# A nanobody against a dehydratase medium subunit

The target was the medium subunit of a dehydratase from Actinomycetes, or possibly one domain of it.

Target sequence: MHDRRADRARRGRPTIVVRYDLDQSDPRLVREIHAGMEEEGVPFRTEPAHGDHSHGDHRGNNDHGGEAAALAYAAAQASALDVGVGVDAHGTVCVHHAKLPPAAPVLTGPASAARVLGHNAARIVVGLPLRPLPAP

Starting nanobody: QVQLQESGGGLVQPGGSLRLSCAASGSIFSLSVMGWYRQVPGKERELVATINIDDLTFFADSARGRFTISRGNAKNTVYLQMNNLKPEDTAVYYCWSFTVLRHIKETWGQGTQVTVSS

In silico complex, binder last:
């Protein structure tokens, strides 16, 4: 019988997963997201993704982040902590949870909110109140 | 600890409108993804619309262009405005909440009947 500790050790340490589109050209954006999670003390791992650039769906959503939401959802599905962060080619940042519907992320915001979004990804894990995003 | 109470359902003719309300109790309203599902007897519940913590909205294809979702100002209330209703929209509509504070928790309302019939 494998207990949960043995299974966790084989998969590595439980982490938030960050997936970023390889076409996102500003490395500071991902570093800001990391800084937010580091300041909350929650472990993470980051992986590149080959983006699907067929976004632009006109399904009546506020769809600035549909690509980021898809990346974040895949990241959440891969996360042992059930939390994922996605960064699309345009710098949109999305925070998602593995138990939500794919199209309904927890948070979406611009590159300028990256550090707060990193904080909030971590705060979902630990159960702390989320920080407000900056007003437009 | 969150409780959801729906209202606003009823009987309406095709092409008509209804506004559903969902009152959420508790201090965590602004820390939840909220939405509406609907269920026809004998079928699984299907997602209709969501509104996330920063007010980003999503709509199922069947609702797109006809429905809107919003939060009440100073109130713990979510609204679903349903326009140009069709017989296919007949269902029990459930308010749904996914809370991210302290413990992840999914919560459902009791449901309100919407009937679109001539």
């Amino acid at each position: 019988m494998h207990d949960r500790r043995a299974d966790r050790a084989r998969r590595g340490r439980p982490t938030i997963v960050v997936r970023y589109d390889l076409d996102q050209s500003d490395p500071r954006l991902v570093r800001e997201i990391h800084a937010g999670m580091e300041e909350e003390g929650v472990p993470f791992r980051t992986e590149p993704a080959h983006g699907d650039h067929s976004h632009g769906d006109h399904r009546g959503n506020n769809d600035h982040g549909g690509e980021a939401a898809a990346l974040a959802y895949a990241a959440a599905q891969a996360s042992a902590l059930d939390v994922g962060v996605g960064v699309d080619a345009h710098g949109t940042v999305c925070v998602h949870h593995a138990k939500l519907p794919p199209a309904a992320p927890v948070l979406t915001g611009p590159a300028s909110a990256a550090r707060v979004l990193g904080h909030n990804a971590a705060r979902i894990v630990v159960g702390l109140p989320l920080r407000p995003l900056p007003a437009p | 600890q969150v409780q959801l109470q729906e209202s606003g359902g009823g009987l309406v003719q095709p092409g008509g409108s209804l506004r559903l309300s969902c009152a959420a109790s508790g201090s965590i309203f602004s820390l939840s993804v909220m939405g509406w599902y609907r269920q026809v007897p004998g079928k699984e519940r299907e997602l209709v619309a969501t509104i996330n913590i920063d007010d980003l909205t999503f709509f199922a294809d069947s609702a797109r262009g006809r429905f809107t979702i919003s939060r009440g100002n100073a109130k713990n209330t979510v609204y679903l405005q349903m326009n140009n209703l069709k017989p296919e929209d007949t269902a029990v509509y459930y308010c749904w909440s996914f809370t991210v504070l302290r413990h992840i928790k999914e919560t459902w309302g009791q449901g309100t009947q919407v009937t679109v019939s001539s």

The site comprised the target's H97–T108 stretch, where a loop joins two strands, together with helical I124 and the loop around L128–L130. All structures and binding effects here were computed, not measured, and may be mistaken. Each variant was built on the baseline, the best design up to that point, and compared with it. Nanobody numbering is sequential.

## CDR2 and CDR3 along the H97–T108 stretch

Under F58W and F98Q, predicted affinity fell sharply. The binder's F58, in CDR2, had rested on target A103, and its F98, in CDR3, on target H97, K99 and L100. The variant had no reliable pose, and the two changes could not be separated.

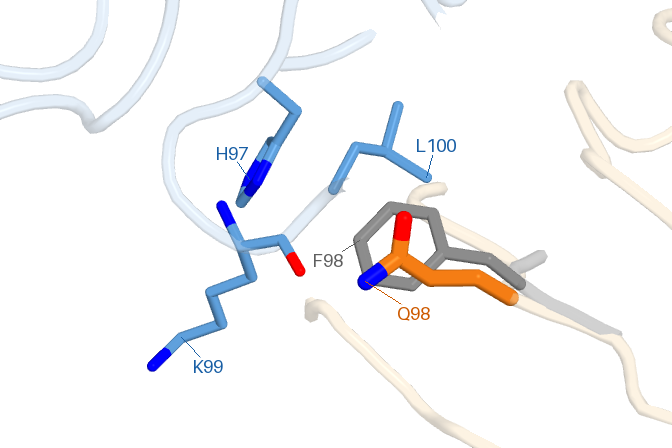
F98Q laid onto the earlier pose near target H97, K99 and L100, with the old side chain gray, the new one orange and target residues blue. The close-ups each come from a single predicted structure, whose polar contacts are dashed; the text counts only contacts that most of the models share.

The predicted affinity of the D54N and F58Y variant was a large improvement over the baseline. Like the aspartate, binder N54 lay against target L107 and L133 and hydrogen-bonded to the T108 backbone, while Y58 still covered target A103. Removing a charge beside two leucines may have helped, but neither change was tested alone. Both were carried forward.

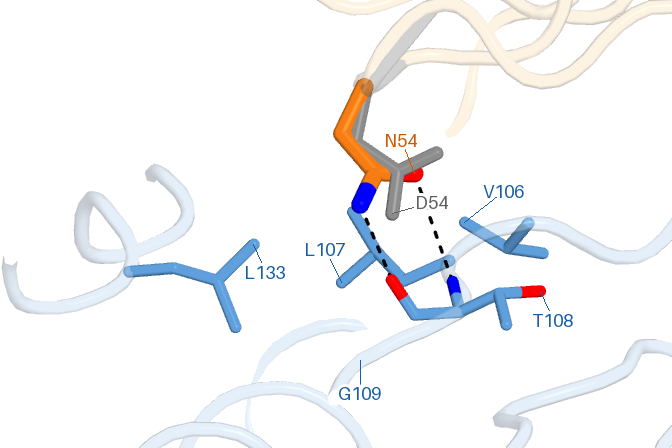
D54N beside target L107, T108 and L133.

When N52A was tried in CDR2, modelled binding dropped steeply. The asparagine had hydrogen-bonded to the backbone of target P105 and V106 and packed against V106. Alanine only grazed them, suggesting that this exposed backbone needed a polar partner long enough to reach it.

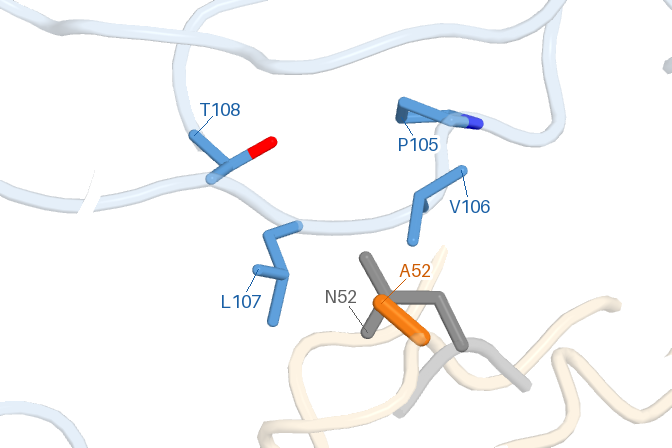
N52A beside target P105 and V106.

Carrying F98L and I104Q in CDR3, the binder was predicted to bind far worse than the baseline. L98 kept target K99 and L100 but lost H97. Binder Q104 packed on H97, as isoleucine had, and added a hydrogen bond to it, which did not rescue the pair.

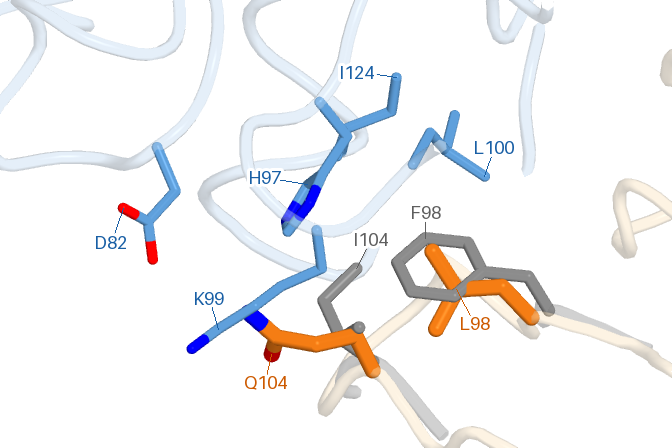
F98L and I104Q near target H97, K99 and L100.

Under F98L alone, predicted affinity also fell sharply. Leucine retained only target L100, giving up H97 and K99. Hydrophobicity was apparently not enough: a broad, flat ring can span a histidine, a lysine's aliphatic stem and a leucine at once.

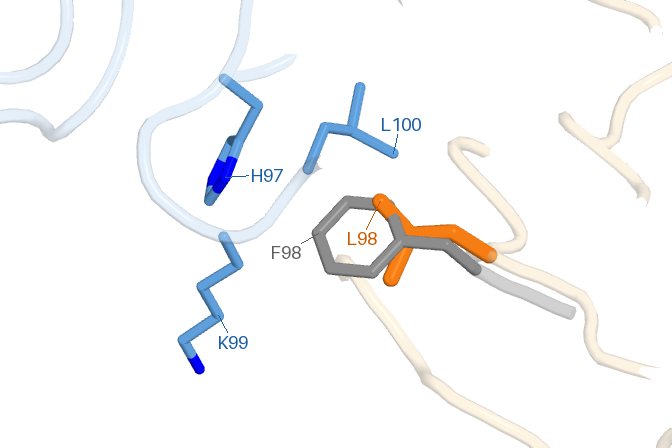
F98L facing target H97, K99 and L100.

For N52G with T57R, both in CDR2, predicted affinity showed a large decline. Glycine lost the hydrogen bonds to target P105 and V106, and binder I53 lost its packing and backbone bond to V106. R57 made a backbone hydrogen bond with target D63, which threonine had merely brushed. The result echoed N52A, although the arginine's share was unknown.

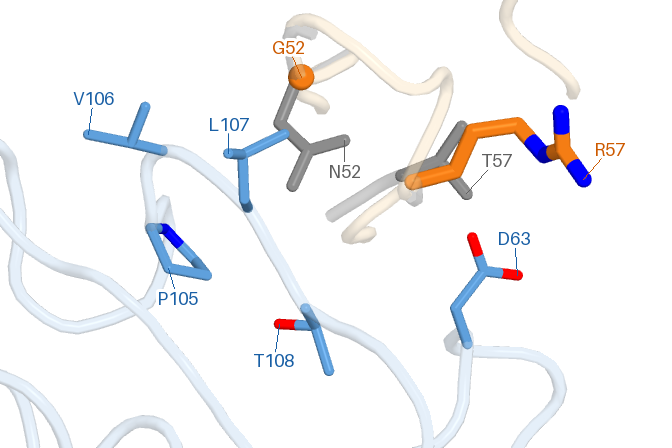
T57R and N52G near target D63, P105 and V106.

With T50M in CDR2, binding dropped in the model. Threonine had sat against target A104. Methionine reached P101 as well, and binder Y58 gained target P105. These added contacts did not explain the loss, though a long, flexible side chain may have fitted the space poorly.

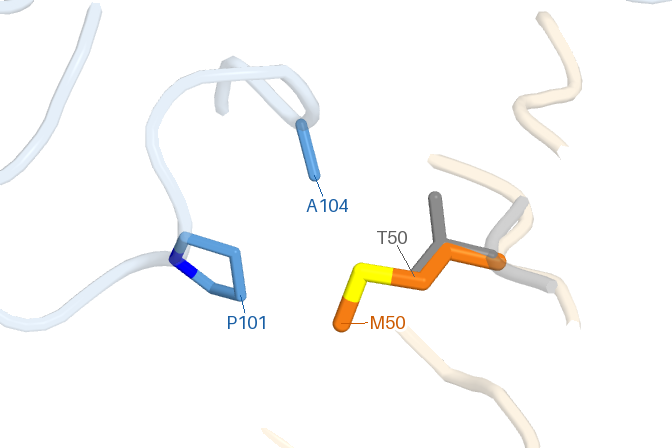
T50M beside target P101 and A104.

Carrying T57R and F98L, the binder was expected to bind far more weakly. R57 only skimmed target N62, L98 again missed target H97, and binder V100 came away from target I124. F98L had caused a large loss by itself, so little could be inferred about the arginine.

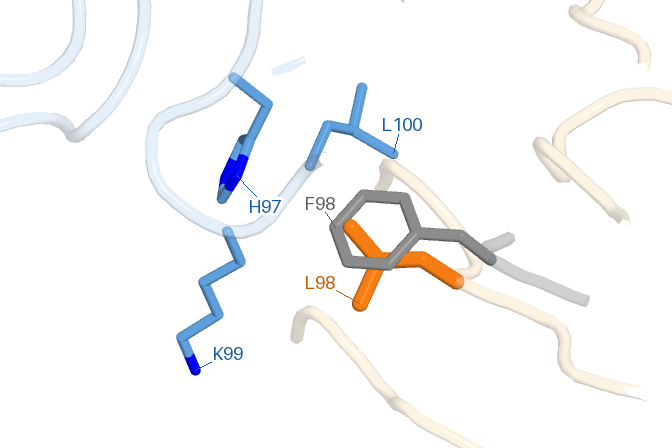
F98L near target H97, K99 and L100.

## The target's hydrophobic patch and its neighbours

Under V100N in CDR3, predicted affinity went down. Valine had packed against target V106 and I124. Asparagine kept I124, reached L130 and hydrogen-bonded to the L128 backbone, but left V106. Binder N52 and I53 also lost their packing on V106, and I53 its backbone bond, so the nonpolar valine probably helped seat CDR2.

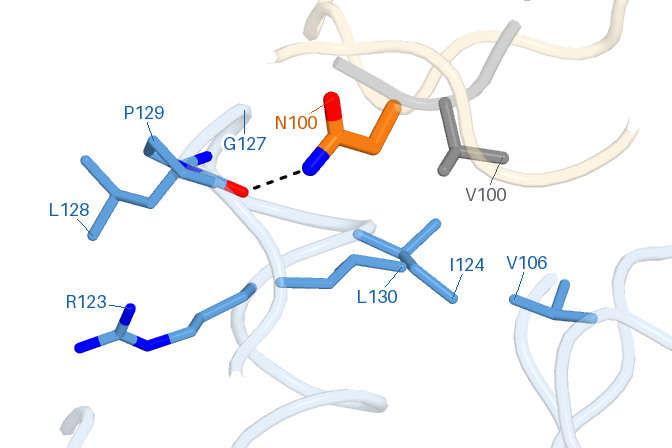
V100N among target V106, I124, L128 and L130.

The N54R variant registered a large decline in predicted affinity. Binder N54 had fitted against target L107 and L133 while bonding to the T108 backbone. With arginine, no dependable pose emerged, plausibly because a long, charged side chain suited this leucine-lined spot poorly.

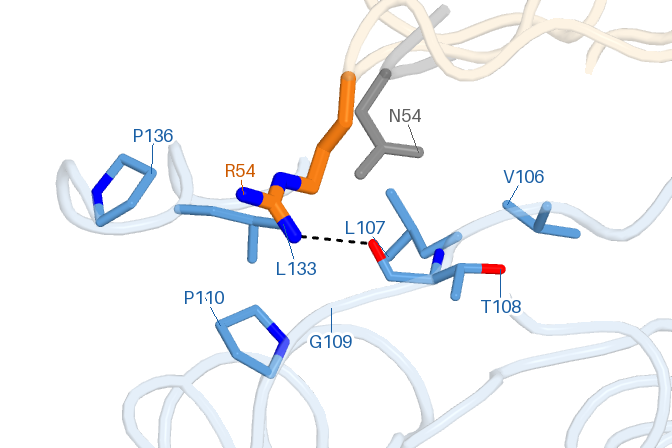
N54R near target L107, T108 and L133.

When I104T was tried in CDR3, modelled binding held steady. Threonine leaned on target H97 just as isoleucine had, suggesting that this contact tolerated a smaller, more polar branched residue. The baseline kept isoleucine.

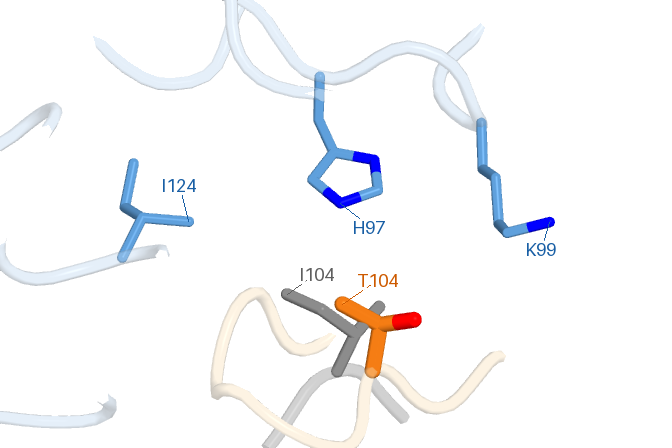
I104T beside target H97.

## CDR2 along the V106–T108 strand

Carrying T50G, the binder was predicted to bind worse than the baseline. Glycine made no lasting contact, although binder Y58 picked up target A104, threonine's former partner. Since methionine had also fared worse, position 50 seemed to favor a side chain of modest size.

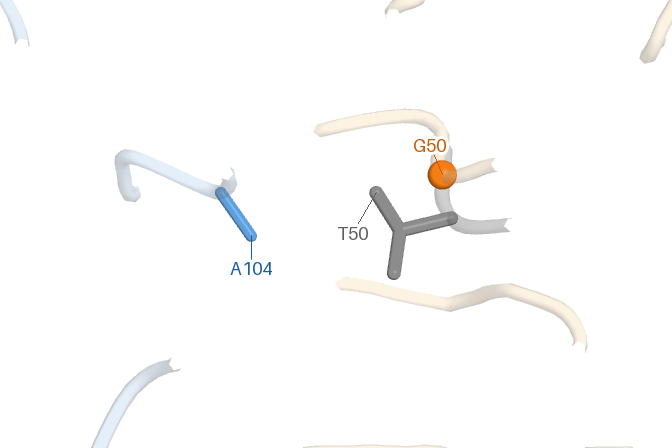
T50G opposite target A104.

Under I53Y and F98L, predicted affinity fell a long way. Binder I53 had packed on target V106 and L107 and paired its backbone with that of V106. The variant could not be placed with confidence, and the presence of F98L left tyrosine's own effect unresolved.

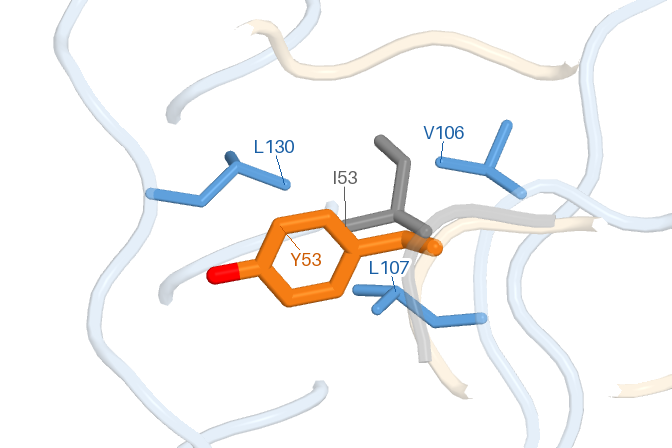
I53Y near target V106, L107 and L130.

The predicted affinity of L56V was an improvement over the baseline. Both side chains packed against target T108, but with valine present, binder N52 gained a hydrogen bond to that threonine. The shorter side chain may have let CDR2 settle more snugly along the strand. V56 joined the baseline.

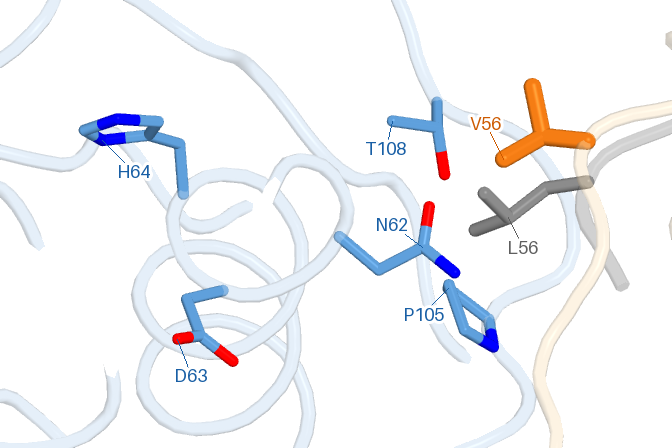
L56V beside target P105 and T108.

When N54M and F98Q were tried together, modelled binding dropped. The binder adopted a different pose: M54 left target L107, T108 and L133 for H97, K99 and L100, the patch F98 had occupied. Q98 moved to target P129 and L130, hydrogen-bonding to the L130 backbone. These contacts belonged to another arrangement and said little about either change in the original one.

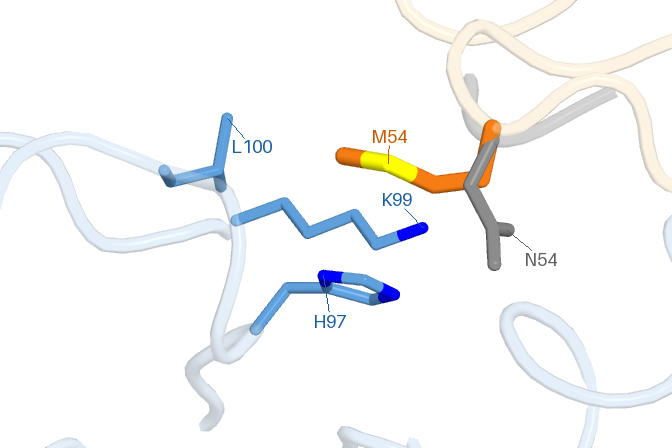
N54M near target H97, K99 and L100, with the old binder laid onto the new pose.

Carrying I53K and V56L, the binder was predicted to bind far worse. Isoleucine had covered target V106, L107 and L130 and formed a backbone bond with V106, whereas lysine scarcely reached V106. L56 shifted from target T108 to P105, and binder N52 lost its bond to T108, though binder L101 gained target L128. A charge on this nonpolar surface probably added to the cost of undoing L56V.

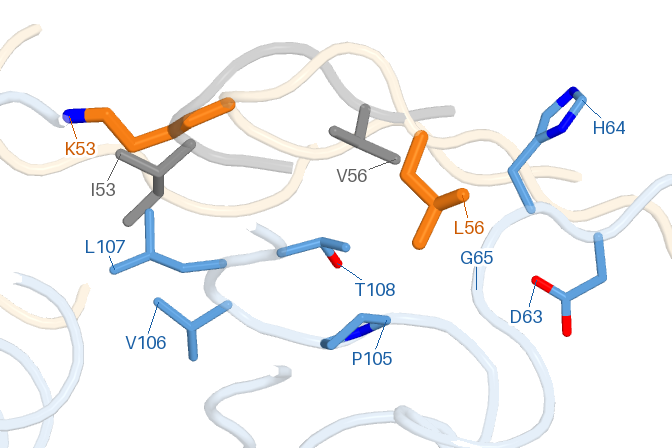
I53K and V56L near target P105, V106, L107 and T108.

Under N54S and F98I, predicted affinity went down. Serine kept target L107 and the T108 backbone bond but lost L133, while I98 held only target L100. Binder V33 and W96 lost target L100, and framework L47 lost target P101, although binder N52 gained a bond to the P105 backbone. The loosening around L100 was consistent with a need for the aromatic ring, but neither change was isolated.

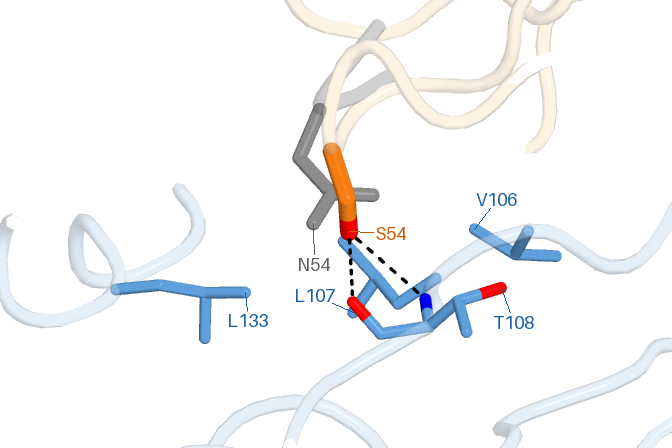
N54S beside target L107, T108 and L133.

## CDR1 and the G127–L130 loop

For L31Q in CDR1, predicted affinity improved on the baseline. Leucine had no persistent contact in that design, whereas glutamine packed on target P129 and L130 and hydrogen-bonded to the L130 backbone. In CDR3, V100 gained target L130, L101 gained target L128, and R102 formed a backbone bond with target G127. Glutamine's aliphatic stem and amide tip seemed well matched to a nonpolar loop with accessible backbone, and the change was kept.

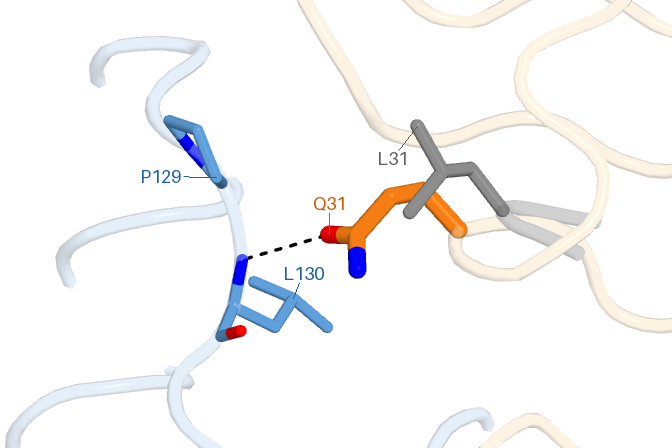
L31Q beside target P129 and L130.

## What the target wants

The best design combined L31Q, D54N, L56V and F58Y. It had a confidently modelled interface and was predicted to bind far better than the starting nanobody.

Final sequence: QVQLQESGGGLVQPGGSLRLSCAASGSIFSQSVMGWYRQVPGKERELVATININDVTYFADSARGRFTISRGNAKNTVYLQMNNLKPEDTAVYYCWSFTVLRHIKETWGQGTQVTVSS

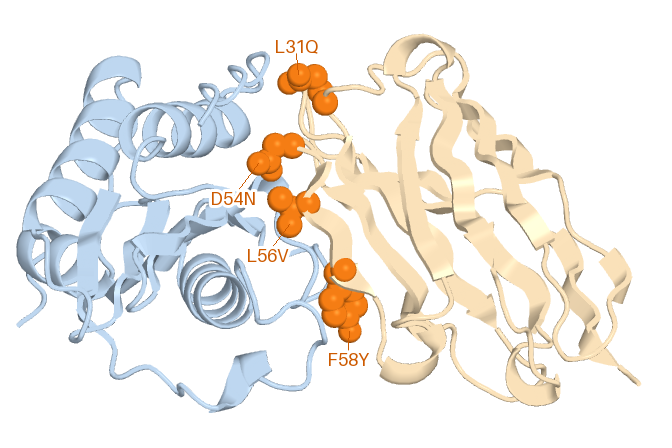
The final complex, with the target pale blue, the binder pale orange and the side chains that differ from the start as orange spheres.

The predictions favored nonpolar side chains on the target's hydrophobic surfaces and neutral amides beside its exposed backbone. In CDR3, they favored phenylalanine at binder position 98, spanning target H97, K99 and L100, and valine at 100, against target V106 and I124. Binder position 104 accepted either isoleucine or threonine.

Along the target's V106–T108 strand, the preferred binder residues were asparagine at 52 for hydrogen bonding, isoleucine at 53 for packing and compact valine at 56. N54 and Y58 were supported as a pair. Threonine suited binder position 50 opposite target A104, and glutamine at 31 engaged the target's P129–L130 loop.

The predictions argued against replacing the ring at binder position 98, shortening N52, making V100 polar, and putting glycine or methionine at 50. Long, positively charged residues were disfavored at 54 and probably at 53. A new hydrogen bond or extra contact did not in itself ensure better predicted binding, particularly when an established contact was lost along the way.